# An antibody Fv against a DUF86 domain-containing protein

The starting design was an antibody Fv modelled against a DUF86 domain-containing protein from candidate phyla bacteria. No experiments informed this work; structures and binding effects alike were computational predictions.

Target: MFLGLFGGNKSSERGRRATTGFLKPYDKARITSEWGRIEQLVSAGSPSAIKEAVLAADKLLDYALAQISSGETMGERLKNSFSAFPRDVYQGLWDAHKARNAMVHEINYDLSVLMAKEVLGKFKRGFMALGASLSN

Starting design: VH: EVQLVESGGGLVQPGGSLRLSCAASGFTLSDYLMVWVRQAPGKGLEWVAFIFLYDGDTYYADTMKGRFTISRDNSKNTLYLQMNSLRAEDTAVYYCTRHDNKPFGFDVWGQGTLVTVSS VL: DIQMTQSPSSLSASVGDRVTITCSASSSVLNLYWYQQKPGKSPKPWIYRASNLDSGVPSRFSGSGSGTDFTLTISSLQPEDFATYYCQHDNPLSFTFGQGTKVEIK

Binder residues carry H: (heavy chain) or L: (light chain), and unprefixed residues belong to the target. Numbering is sequential along each chain, not by an antibody scheme.

The Fv sat over the target loop from Phe82 to Pro86 and its flanking helices. CDR-H2 laid aromatic rings against Phe82, Tyr90 and Trp94, and met Lys79 with H:Asp55, H:Asp57 and H:Tyr59. CDR-H3 followed the loop, CDR-H1 touched Arg87, and the light chain reached Asn80 and Ser83. Each variant was made from, and compared with, the parent sequence, meaning the best design up to that point.

## L:Leu93Ala

Against the parent sequence, L:Leu93Ala likely lost heavily on binding. This CDR-L3 leucine had packed against Lys79, Asn80 and Phe82, with its backbone hydrogen-bonded to Asn80. The alanine variant could not be placed reliably, so lost packing is only a plausible explanation.

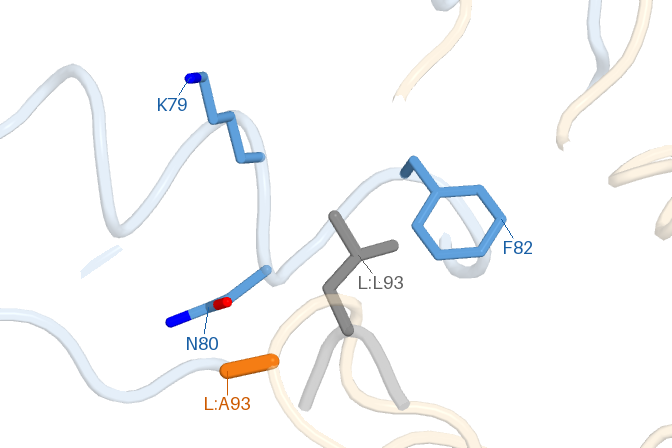
L:Leu93Ala beside Lys79, Asn80 and Phe82, with the old side chain gray, the new one orange and target residues blue. The close-ups each come from a single predicted structure, whose polar contacts are dashed; the text follows the consensus of the predictions, so the two can differ.

## H:Asp31Ser

Carrying H:Asp31Ser, the binder was predicted to bind like the parent sequence, which was retained. Both residues hydrogen-bonded to Arg87 through their backbone, suggesting that the negative charge added little at this CDR-H1 position.

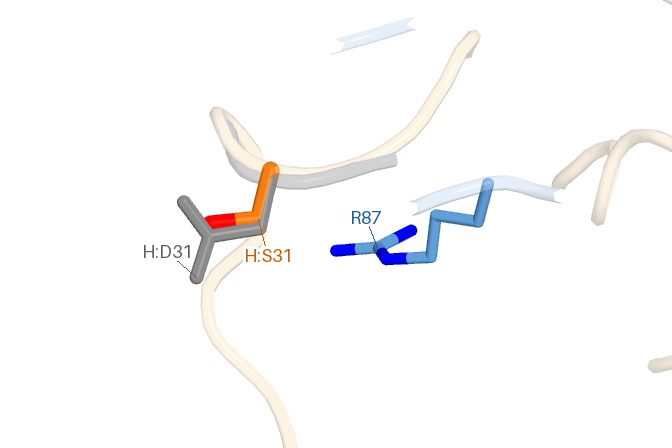
H:Asp31Ser next to Arg87.

## L:Leu93Trp

L:Leu93Trp made the modelled hold on the target far looser. No dependable pose emerged to show what replaced leucine's contacts with Lys79, Asn80 and Phe82. With both smaller and bulkier replacements faring badly, the site may suit a medium-sized hydrophobic side chain.

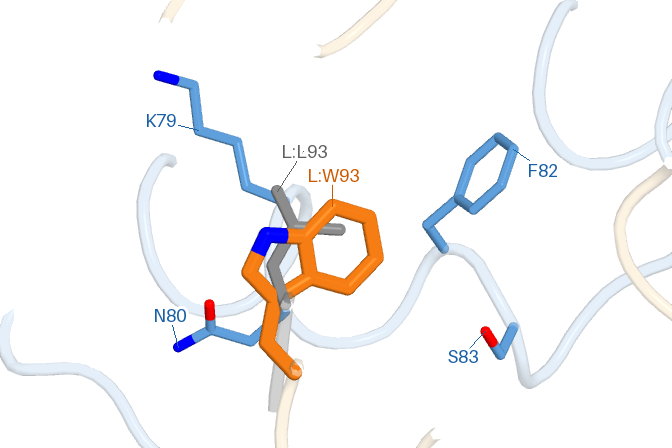
L:Leu93Trp with Lys79, Asn80, Phe82 and Ser83.

## H:Asn101Gln

Modelled in complex, the H:Asn101Gln variant seemed a stronger binder and became the parent sequence. The longer CDR-H3 amide kept the packing against Phe82 and Arg87 and the hydrogen bond to the Phe82 backbone, but lost the one to Phe85.

The pose shifted: H:Tyr32 gained a hydrogen bond to Arg87, the H:Tyr54 backbone gained one to Trp94, and L:Phe95 reached Phe82, while H:Leu53 and H:Tyr54 left that ring. The benefit may have come from this reseating.

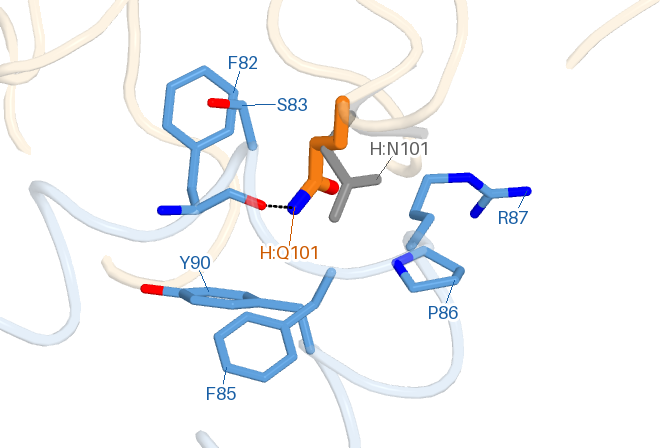
H:Asn101Gln among Phe82, Ser83, Phe85, Pro86, Arg87 and Tyr90.

## H:Tyr59Glu

For H:Tyr59Glu, the model expected binding to fall. The CDR-H2 tyrosine had hydrogen-bonded to Lys79, whereas glutamate found no lasting contact, and the pose moved, undoing the contacts gained with H:Gln101. Lys79 already had two aspartate partners, so a third, shorter-than-tyrosine acid probably offered little. The mutation was dropped.

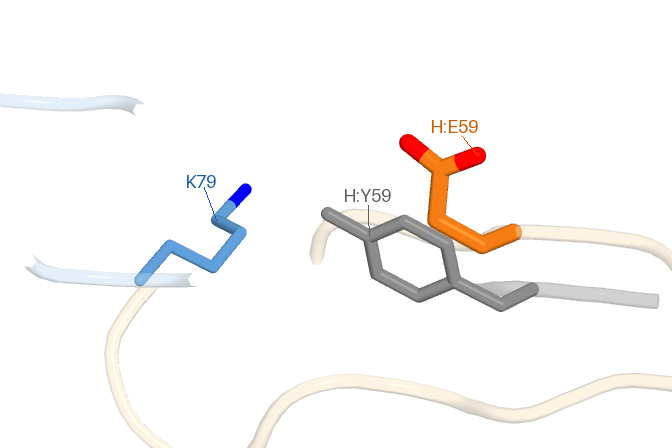
H:Tyr59Glu near Lys79.

## H:Lys102Tyr

According to the prediction, the H:Lys102Tyr variant bound better than the parent sequence, and it was carried forward. This CDR-H3 lysine had hydrogen-bonded to the Ala84 backbone and packed against Phe85 and Pro86. Tyrosine gave up the bond but lay against all three, and a broad ring plausibly suits this nonpolar stretch.

As the pose adjusted, H:Gln101 bonded to the Phe85 backbone and L:Ser28 met Thr20. The hydrogen bonds from H:Tyr32 to Arg87 and H:Tyr54 to Trp94 disappeared.

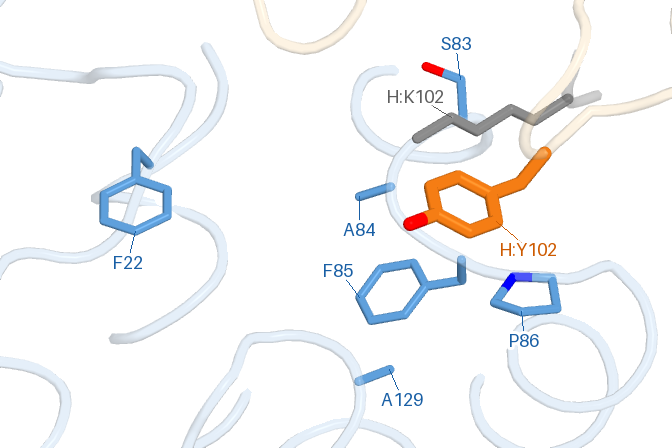
H:Lys102Tyr with Phe22, Ser83, Ala84, Phe85, Pro86 and Ala129.

## L:Ser28Asn/L:Asp90Leu

L:Ser28Asn/L:Asp90Leu likely lost to the parent sequence on binding and was discarded. In CDR-L1, L:Asn28 exchanged packing against Thr20 for a hydrogen bond to the Thr19 backbone. In CDR-L3, L:Leu90 replaced a hydrogen bond to Ser83 with packing against Phe82 and Ser83, while H:His99 and L:Phe95 lost Phe82. Depriving Ser83 of a polar partner may have hurt, but neither mutation was tested alone.

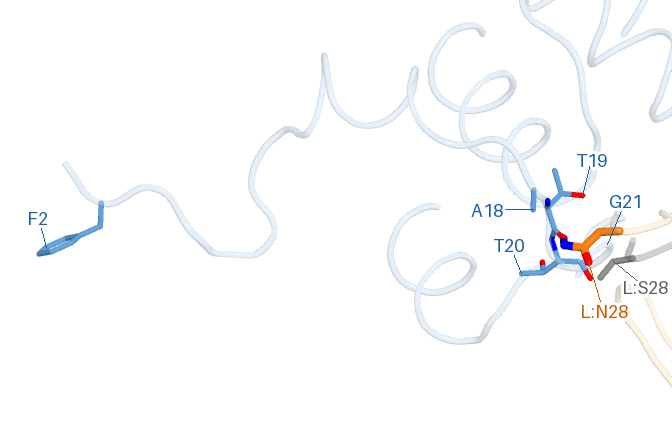
L:Ser28Asn near Phe2, Ala18, Thr19, Thr20 and Gly21.

## H:Leu29Ile

With H:Leu29Ile, the binder was expected to bind much like the parent sequence, which stayed in place. Neither residue made lasting target contact from this CDR-H1 position. A new contact between L:Leu30 and Ile68 brought no evident benefit.

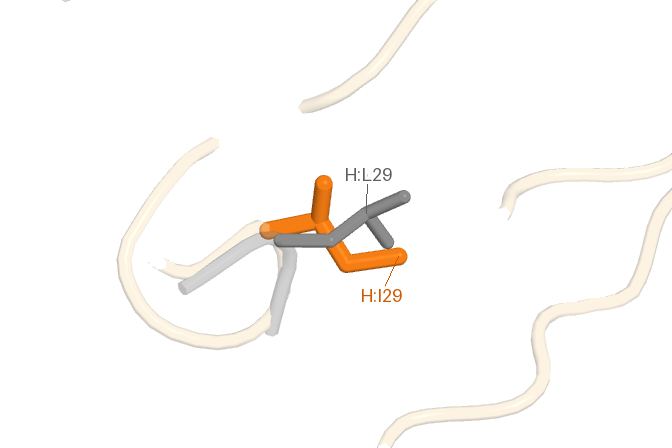
H:Leu29Ile, with no target residue close enough to draw.

## H:Tyr54Ser

H:Tyr54Ser greatly loosened the predicted hold. The CDR-H2 ring had covered Tyr90, Gln91 and Trp94, and serine kept none of these contacts. The pose changed too, separating H:Phe52 from Tyr90 and Trp94, and H:Tyr32 from Arg87. The tyrosine apparently helped seat its neighbours on this helix.

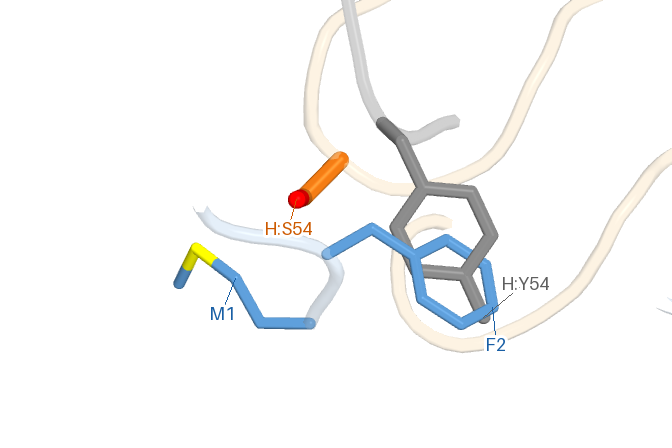
H:Tyr54Ser with Met1 and Phe2, the old binder overlaid on the new pose.

## H:Asp31Ser

Modelled on the updated parent sequence, H:Asp31Ser seemed no different as a binder and was not kept. The backbone bond to Arg87 survived again. In a shifted pose, H:Tyr32 gained a hydrogen bond to Arg87 while L:Leu93 lost its bond to Asn80.

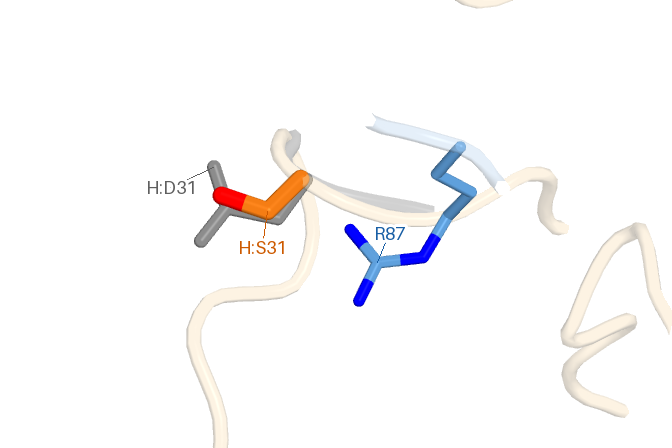
H:Asp31Ser alongside Arg87.

## H:Gln101Gly/L:Leu93Ala

For H:Gln101Gly/L:Leu93Ala, binding was expected to fall, and the pair was set aside. Glycine only grazed Phe82 and Ser83, forfeiting glutamine's packing and its bonds to the loop backbone. Alanine held Asn80 but no longer reached Lys79 or Phe82. As the pose moved, H:Leu53 and H:Tyr54 replaced H:His99 and L:Phe95 against Phe82. Either truncation could have contributed.

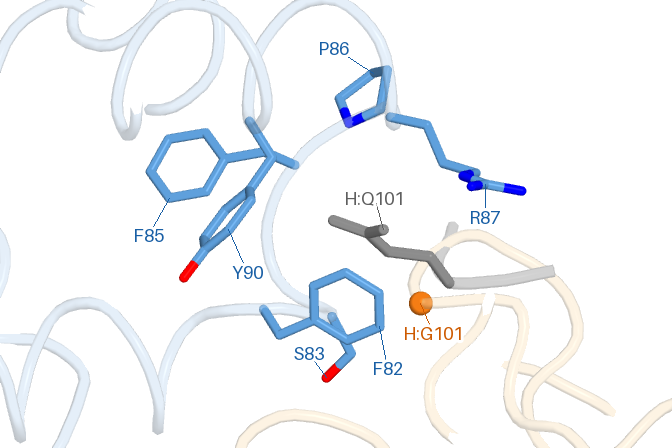
H:Gln101Gly among Phe82, Ser83, Phe85, Pro86, Arg87 and Tyr90.

## L:Leu93Ala

The prediction had L:Leu93Ala alone binding worse than the parent sequence, which again kept its leucine. This time a pose was available: the backbone bond to Asn80 remained, but packing against Lys79 and Phe82 was gone, despite L:Leu30 picking up Ile68 and Ser81. Leucine's value therefore probably lay in its side chain. This loss also left the cost of H:Gln101Gly unresolved.

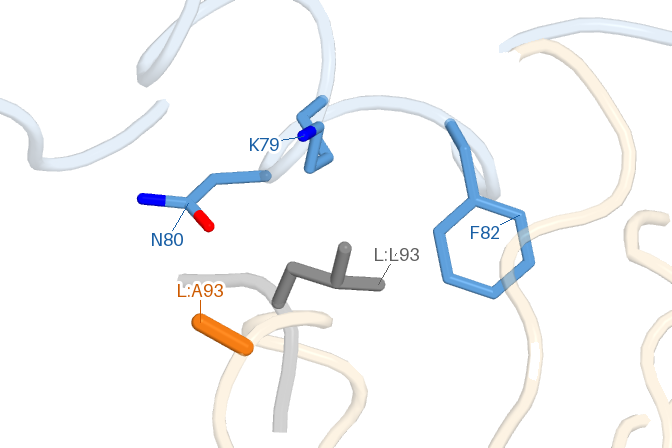
L:Leu93Ala beside Lys79, Asn80 and Phe82.

## H:Tyr54Asn/L:Tyr33Phe

Against the parent sequence, H:Tyr54Asn/L:Tyr33Phe likely lost on binding and was not adopted. Asparagine hydrogen-bonded to Gln91 and touched Trp94, but left Tyr90. In CDR-L1, phenylalanine lost tyrosine's faint contact with Ser83. The pose shifted, adding a bond from the H:Asp100 backbone to Arg87. Losing the ring of H:Tyr54 is the likelier cause, though the pairing prevents certainty.

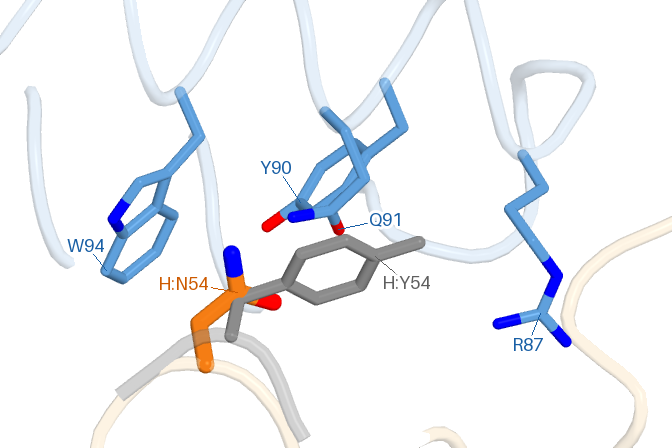
H:Tyr54Asn facing Arg87, Tyr90, Gln91 and Trp94.

## H:Tyr54Ile

Carrying H:Tyr54Ile, the binder was computed to bind worse than the parent sequence, so tyrosine stayed. Isoleucine packed against Tyr90 and Trp94 but missed Gln91, and both H:Phe52 and H:Asp55 lost Trp94. Hydrophobicity alone seemed insufficient; together with the serine and asparagine variants, this suggested a need for a large, flat ring.

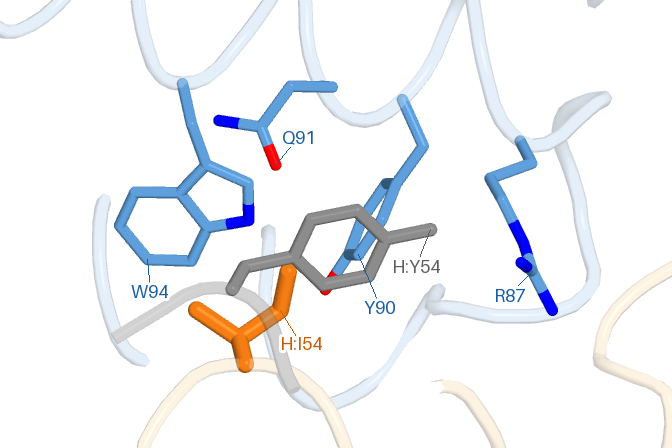
H:Tyr54Ile facing Arg87, Tyr90, Gln91 and Trp94.

## H:Leu53Pro/H:Gly56Ser

H:Leu53Pro/H:Gly56Ser tightened the predicted hold, and both mutations entered the parent sequence. Neither CDR-H2 position had steadily touched the target in the preceding parent. Proline now packed against Phe82, and H:Tyr54 returned to that ring as L:Phe95 left it, while H:Ser56 made no lasting contact. Both substitutions restrict backbone freedom and may have steadied the loop, but their contributions were not separated.

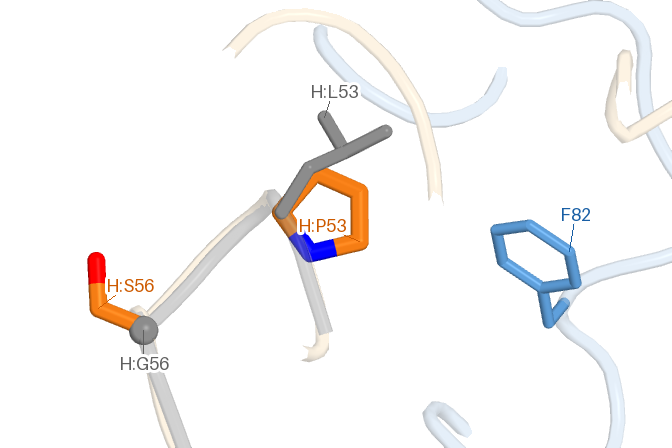
H:Leu53Pro/H:Gly56Ser with Phe82.

## H:Asp31Asn

In the modelled complex, the H:Asp31Asn variant seemed no different as a binder, so aspartate remained. Asparagine lost the backbone bond and merely brushed Arg87, while H:Tyr32 gained a hydrogen bond to it. As with serine, the charge appeared dispensable.

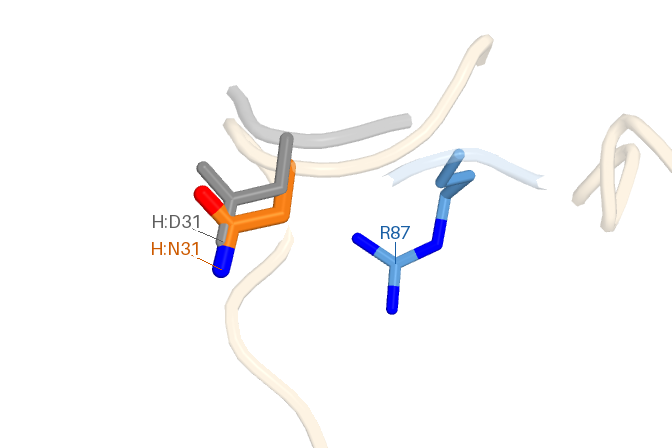
H:Asp31Asn next to Arg87.

## L:Val29Ser/L:Pro92Ile

For L:Val29Ser/L:Pro92Ile, the model expected binding to drop, and the parent sequence stood. In CDR-L1, serine skimmed Thr19, where valine had made no steady contact. Isoleucine traded proline's packing against Asn80 for glancing contacts with Ser70 and Asn80. Proline may have shaped CDR-L3, or valine may have supported CDR-L1; the pair could not distinguish these possibilities.

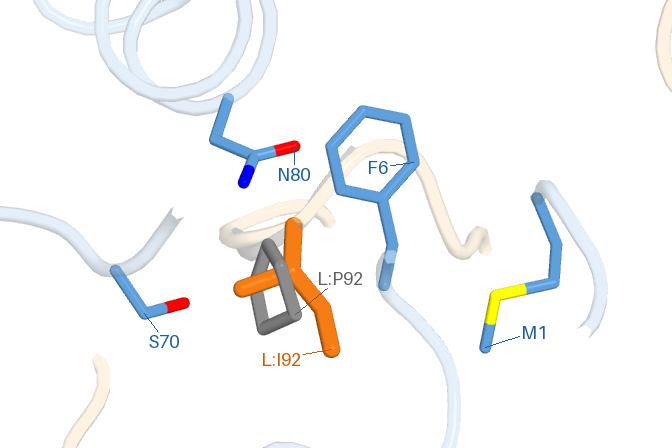
L:Pro92Ile with Met1, Phe6, Ser70 and Asn80, the old binder overlaid on the new pose.

## Final design

The best design carried H:Leu53Pro/H:Gly56Ser/H:Asn101Gln/H:Lys102Tyr and an unchanged light chain. It was predicted to bind far better than the starting design, with a confidently modelled interface.

Final sequence: VH: EVQLVESGGGLVQPGGSLRLSCAASGFTLSDYLMVWVRQAPGKGLEWVAFIFPYDSDTYYADTMKGRFTISRDNSKNTLYLQMNSLRAEDTAVYYCTRHDQYPFGFDVWGQGTLVTVSS VL: DIQMTQSPSSLSASVGDRVTITCSASSSVLNLYWYQQKPGKSPKPWIYRASNLDSGVPSRFSGSGSGTDFTLTISSLQPEDFATYYCQHDNPLSFTFGQGTKVEIK

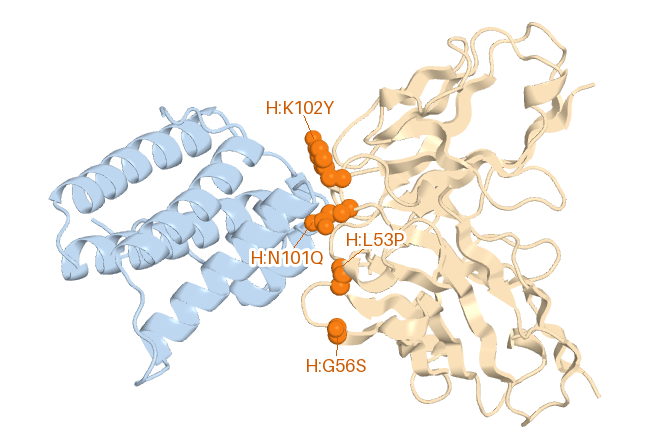
The final complex, with the target pale blue, the binder pale orange and side chains that differ from the start as orange spheres.

## What the target wants from a binder

The predictions favored enclosing Phe82, with H:Leu33, H:Phe52, H:Pro53, H:Tyr54, H:His99, H:Gln101 and L:Leu93 around its ring. They favored aromatic side chains at H:54, against Tyr90, Gln91 and Trp94, and at H:102, over Phe85 and Pro86. A long amide suited H:101 along the loop backbone, and a medium-sized hydrophobic residue suited L:93. H:Pro53 and H:Ser56 were supported only as a pair.

The preferred models also kept polar partners: H:Asp55, H:Asp57 and H:Tyr59 for Lys79, and L:Asn31 and L:Asp90 for Ser83. H:29 and H:31 tolerated the substitutions tried without predicted gain.

The predictions argued against removing the H:54 ring, shrinking or enlarging L:Leu93, and putting glutamate at H:59. Evidence against replacing L:Asp90 or L:Pro92 was weaker, since each changed only alongside another mutation.